How can a binder cover greasy side chains while satisfying the charges and backbone polar groups around them? That is the problem at this site on a DNA binding HTH domain-containing protein from Nitrospirota, where helices, a loop and a short strand meet. The binder is a nanobody. All structures and outcomes here are computed predictions, not measurements.

Target sequence: MEKEKSKLMNALEAFEKDFIISTMQTQGWSRKKTALDLGIPISTLKYKMKKLGIYESVPKRRTVKPKVL

Starting nanobody: EVQLLESGGGLVQPGGSLRLSCAASGRTSSIFSMAWFRQAPGKERELVSEIKGNGKTNYADSVKGRFTISRDNSKNTLYLQMNSLKPEDTAVYYCNAVVRDGGRIFVYWGQGTLVTVSS

Numbering runs sequentially along each chain, not by an antibody scheme. At the start, the nanobody's CDR3 loop pairs backbone to backbone with target G53, Y55 and S57, while its framework lies against target Q25, G28, W29 and K33. Every replacement is in the nanobody, and each round is compared with the current lead, initially the starting design.

## Round 1: positions 50 and 106

Q: What do E50M in CDR2 and F106I in CDR3 do together?

A: The variant is a poorer predicted binder, with no reliable placement on the target. Methionine cannot reproduce E50's hydrogen bond to target Q25, and isoleucine lacks the ring that F106 rests on target Y55. Either loss could be responsible.

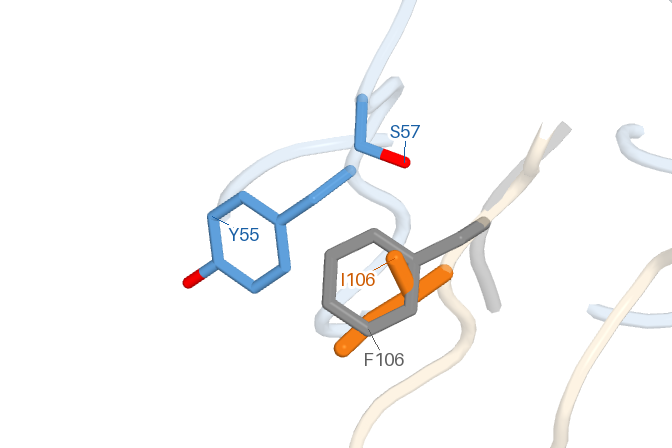
F106I beside target Y55 and S57, with the old side chain gray, the new one orange and target residues blue. Here and below, any dashes link polar atoms that lie close in one sampled model; the text counts only contacts that most of the models share.

## Round 2: positions 103 and 108

Q: How do G103S and Y108W, both in CDR3, fare?

A: Predicted binding is about unchanged. Serine keeps glycine's backbone hydrogen bond to target K17 and adds nothing. Tryptophan leans on target S57, which Y108 only grazes, without evident benefit.

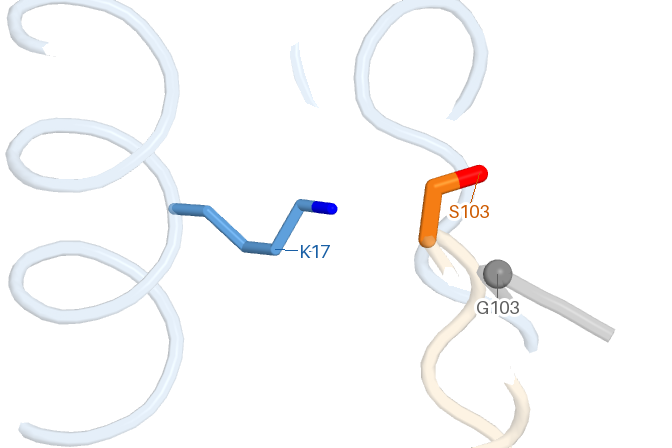
G103S near target K17.

## Round 3: positions 106 and 107

Q: What follows from F106Y with V107R in CDR3?

A: The calculation strongly disfavors them and finds no dependable pose. V107 sits against target W29 and E56, its backbone bonded to target Y55 and S57. A long, charged arginine may disrupt that pairing, though the hydroxyl added at 106 could also matter.

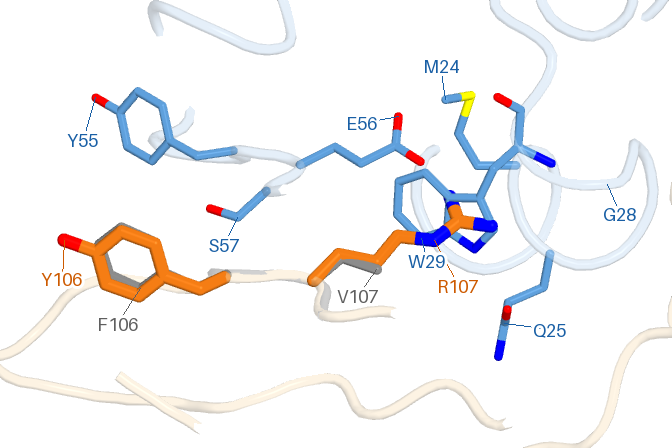
V107R and F106Y laid onto the earlier design's pose, near target W29, Y55, E56 and S57.

## Round 4: positions 98 and 105

Q: What happens when CDR3 takes the polar replacements V98N and I105T?

A: The prediction hardly moves. I105 touches target K17, I21 and I54. Threonine, similarly branched, keeps the I21 contact and the backbone pairing, and hydrogen-bonds to K17 instead. N98 only brushes target I21, Q25 and W29, and binder R100 loses its salt bridge to target D18. Gains and losses may cancel.

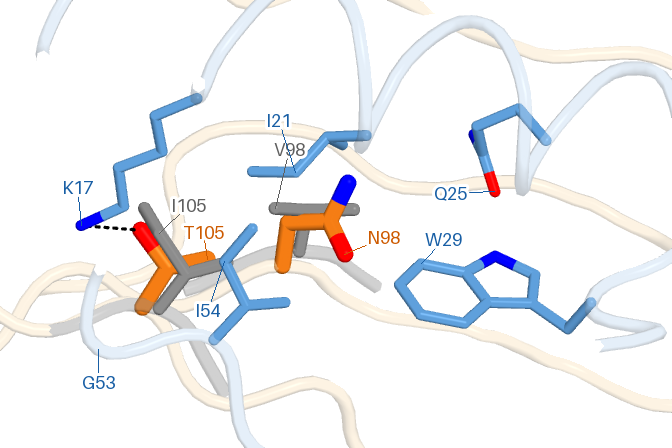
I105T and V98N among target K17, I21, Q25, W29 and I54.

## Round 5: positions 105 and 108

Q: What is the effect of I105W with Y108N?

A: They are predicted to diminish binding, and the pose becomes uncertain. Tryptophan may be too bulky for isoleucine's place between the target's helix and strand. Y108 has little contact to lose, but its replacement cannot be excluded as a cause.

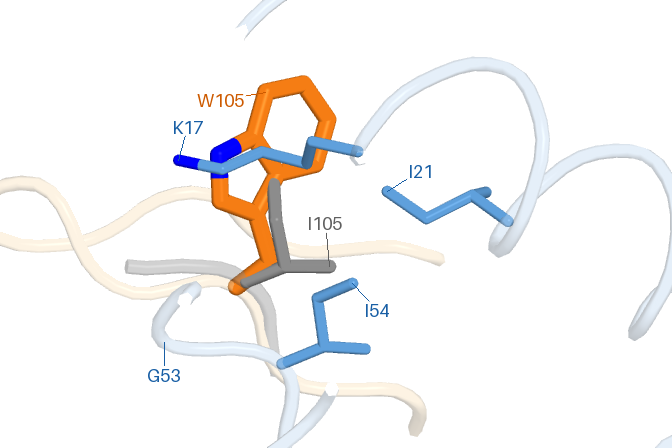
I105W beside target K17, I21, G53 and I54.

## Round 6: positions 104 and 107

Q: How does CDR3 respond to R104Q and V107E?

A: This variant is predicted to bind far worse and has no trustworthy pose. Glutamate would bring negative charge close to target E56, while glutamine alters a side chain lying on target Y55. Both charges at 107 now accompany large losses, each alongside another replacement.

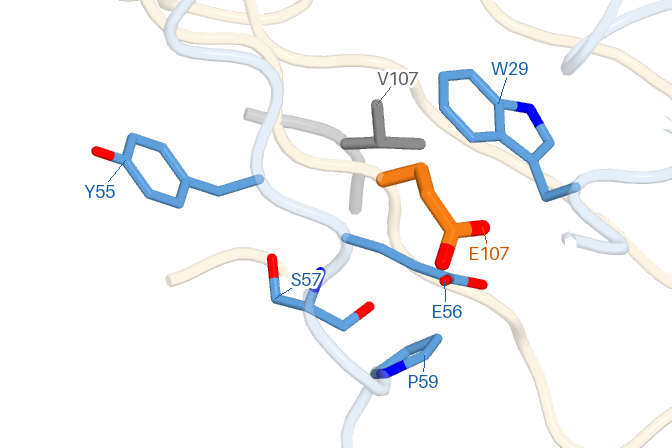
V107E near target W29, Y55, E56 and S57.

## Round 7: position 107

Q: What does V107Y do alone?

A: It gives a poorer predicted binder that the model cannot place with confidence. This time position 107 alone is responsible. Tyrosine is uncharged, so bulk beside target W29 and E56 is a likely problem.

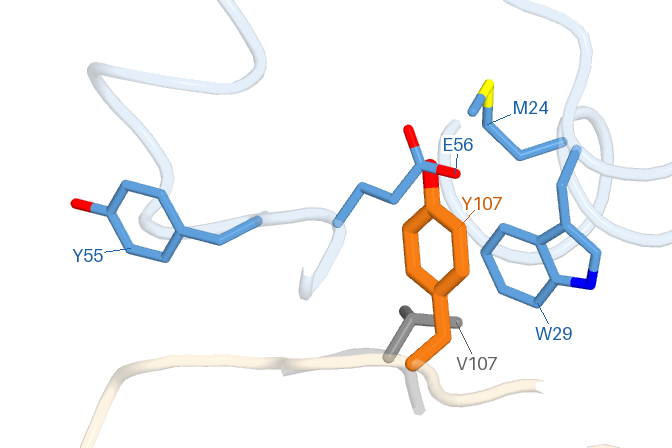
V107Y beside target M24, W29, Y55 and E56.

## Round 8: position 106

Q: Does F106W change the prediction?

A: Not appreciably. Tryptophan covers target Y55 as phenylalanine does, and framework W109 gains some packing against target E56. The larger ring is tolerated without advantage, so the starting design remains the current lead.

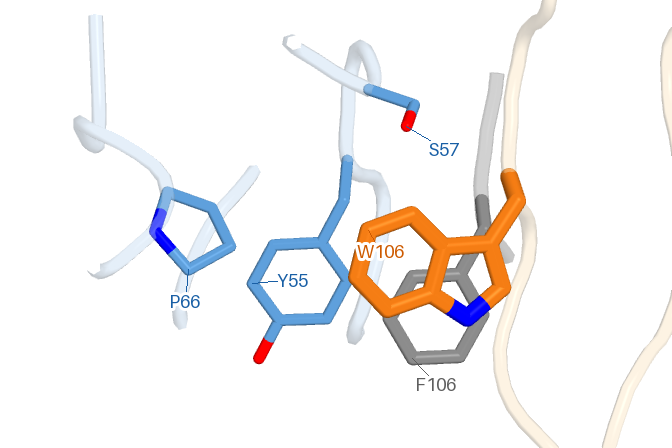
F106W near target Y55 and S57.

## Round 9: positions 103 and 104

Q: What comes of G103Y with R104S?

A: The pair is predicted to boost binding and is carried forward as the current lead. Tyrosine retains glycine's backbone bond to target K17, settles against target L52 and G53, and hydrogen-bonds to the backbone of target K51. Serine still touches target Y55, as arginine does. The new contacts point to tyrosine, though this round cannot divide the credit.

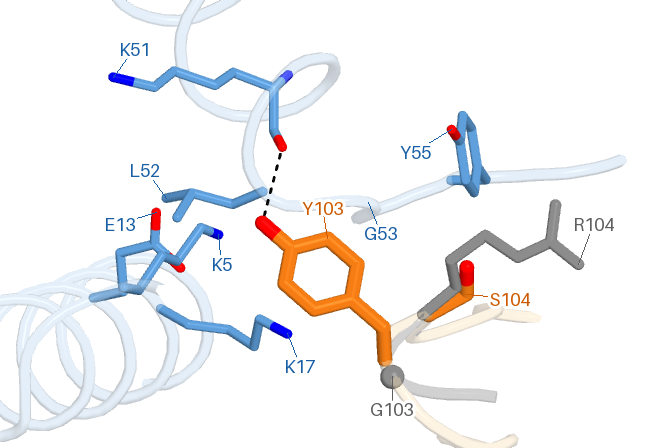
G103Y and R104S among target K17, K51, L52, G53 and Y55.

## Round 10: position 105

Q: How does I105A compare with the current lead?

A: The calculation disfavors it. Backbone bonds to target G53 and Y55 survive, but side-chain contact with target K17, I21 and I54 disappears. Alanine seems too small to fill a space that suits the branched isoleucine or threonine.

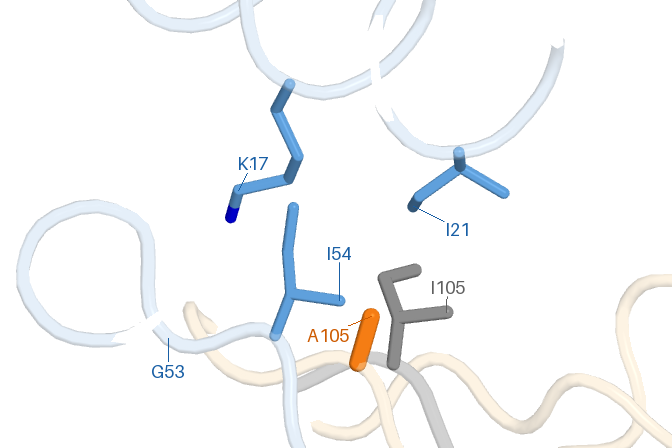
I105A near target K17, I21, G53 and I54.

## Round 11: position 103

Q: What does Y103Q do?

A: It is predicted to bind worse. Glutamine keeps only the backbone bond to target K17, losing the contacts with target K51, L52 and G53. Extra contact between framework E44 and target K33 does not compensate. With S104 held constant, this shows that tyrosine itself contributes to the prediction.

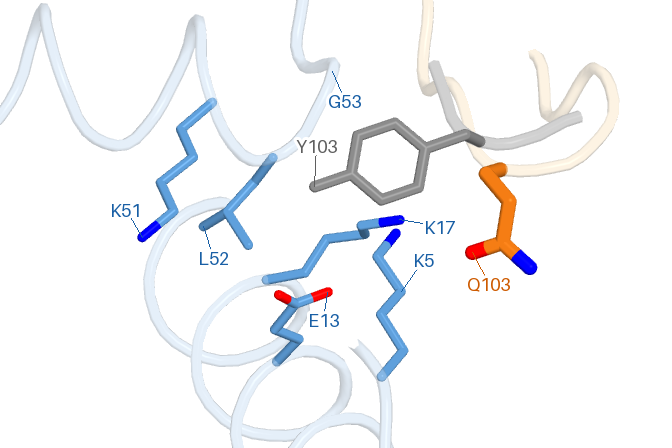
Y103Q near target K17, K51, L52 and G53.

## Round 12: positions 106 and 107

Q: How do F106V and V107H fare?

A: The result is a far poorer predicted binder, with no settled pose. Valine removes the ring over target Y55, while histidine introduces one beside target W29. The latter echoes V107Y, but both replacements may contribute.

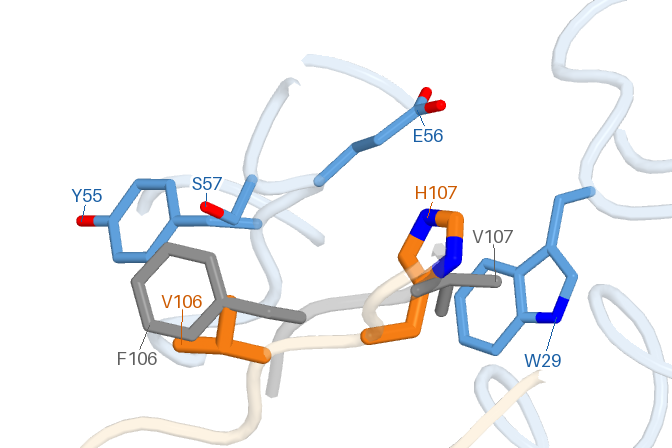
V107H and F106V beside target W29, Y55, E56 and S57.

## Round 13: position 98

Q: What is the outcome of V98L in CDR3?

A: The calculation favors it, and it joins the current lead. Valine makes no lasting target contact in the previous lead, whereas the longer leucine just reaches target I21, Q25 and W29. Meanwhile binder R100 loses its salt bridge to target D18, and binder I105 leaves target I54. Better nonpolar filling is plausible, but such light contacts do not fully explain the gain.

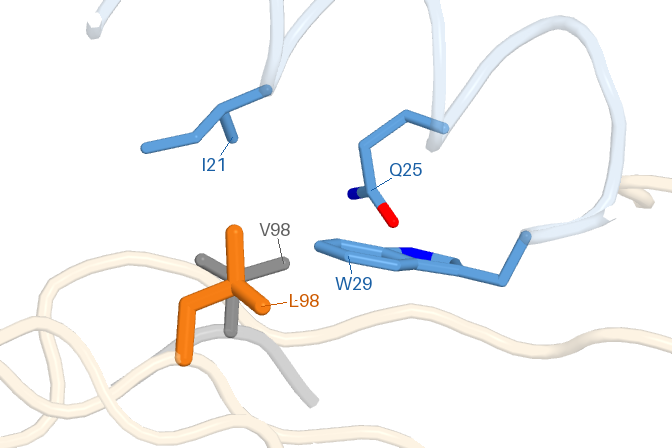
V98L facing target I21, Q25 and W29.

## Round 14: positions 98 and 103

Q: What do L98Y and Y103E do together?

A: Predicted binding stays roughly level, so neither is kept. Y98 presses against target I21, Q25 and W29, hydrogen-bonding to the last two. E103 gives up tyrosine's contacts with target K51, L52 and G53, and with target E13, which Y103 also reaches in the current lead. Binder R45 and V107 lose contact with target E56. A gain at 98 may offset these losses.

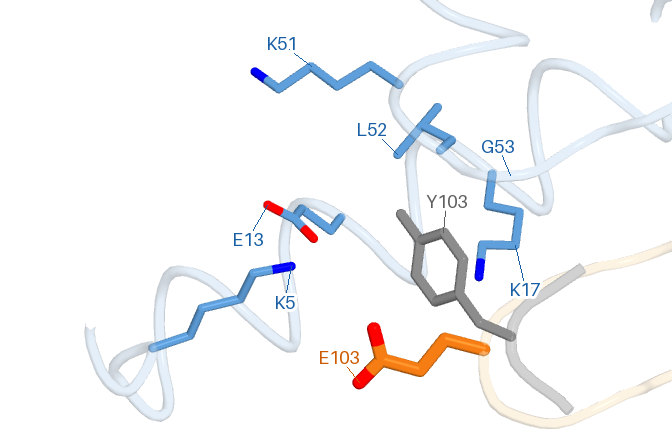
Y103E near target E13, K17, K51, L52 and G53.

## Round 15: position 108

Q: Does Y108V alter the outcome?

A: The calculation is essentially indifferent, and the current lead stands. Tyrosine now rests on target S57, whereas valine merely skims it. That side-chain contact appears to count for little.

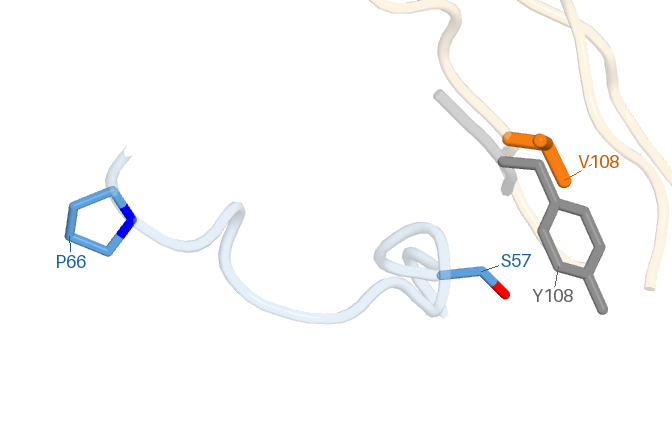
Y108V near target S57 and P66.

## Round 16: positions 32 and 103

Q: What follows from F32L in CDR1 with Y103G?

A: They are predicted to diminish binding. Neither side chain at 32 stays in touch with the target. Glycine keeps the backbone bond to target K17 but forfeits target E13, K51, L52 and G53, and binder R45 loses its salt bridge to target E56. Given round 11, the missing tyrosine is the likelier cause.

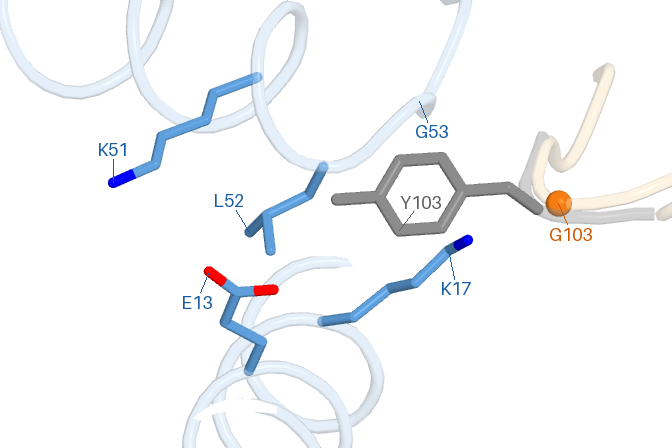
Y103G near target E13, K17, K51, L52 and G53.

## Round 17: position 107

Q: What does V107A do?

A: It makes a better predicted binder and becomes the current lead. Alanine still touches target W29 and pairs with the backbone of target Y55 and S57, although it loses the E56 contact and an additional bond to S57. Lost contacts cannot explain a gain. Since every variant with a larger residue here is disfavored, alanine may let the strands sit together with less crowding.

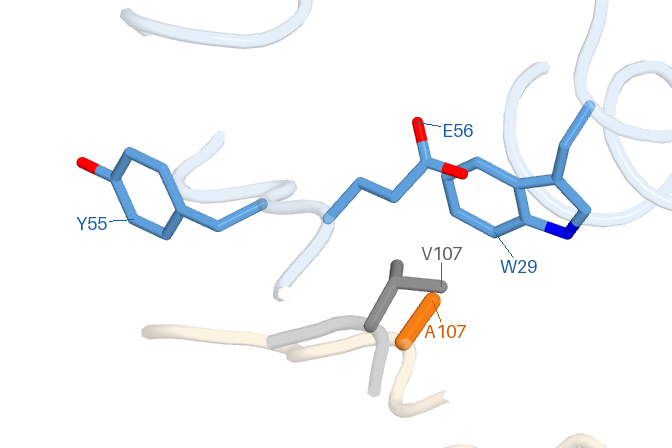
V107A beside target W29, Y55 and E56.

## What this target wants

The best design carries V98L, G103Y, R104S and V107A. It is predicted to bind far better than the start, with a confidently modelled interface.

Final nanobody: EVQLLESGGGLVQPGGSLRLSCAASGRTSSIFSMAWFRQAPGKERELVSEIKGNGKTNYADSVKGRFTISRDNSKNTLYLQMNSLKPEDTAVYYCNALVRDGYSIFAYWGQGTLVTVSS

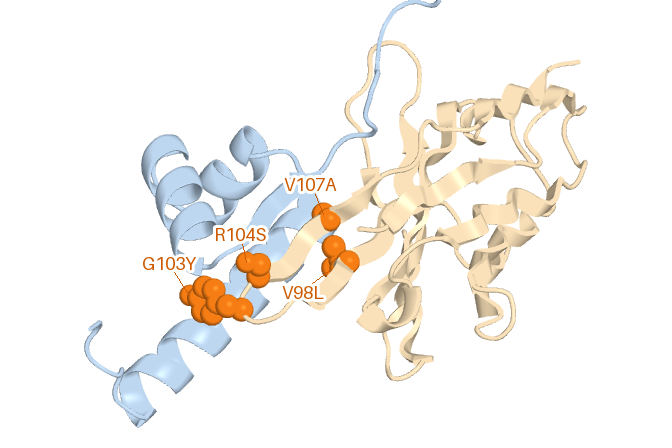
The final complex, with the target pale blue, the binder pale orange and side chains that differ from the start as orange spheres.

The predictions favor CDR3 backbone pairing through binder positions 105 and 107 with target G53, Y55 and S57. They prefer a small alanine at 107 against target W29, and a medium, branched side chain at 105 against target K17 and I21. Tyrosine suits 103, supplying both a ring for target L52 and G53 and hydrogen bonds to target E13 and K51. Leucine is preferred to valine at 98, near target Q25. Phenylalanine or tryptophan serves at 106 over target Y55, serine is accommodated at 104, and 108 is permissive.

Binder F37, E44, R45, E50 and W109 complete the modelled interface around target Q25, G28, W29, K33 and E56, though none is tested alone. The predictions argue against bulk at 107, alanine at 105 and glutamine in place of Y103. On the weaker evidence of paired replacements, they also discourage charge at 107, tryptophan at 105, glycine at 103, and losing the ring at 106 or the glutamate at 50.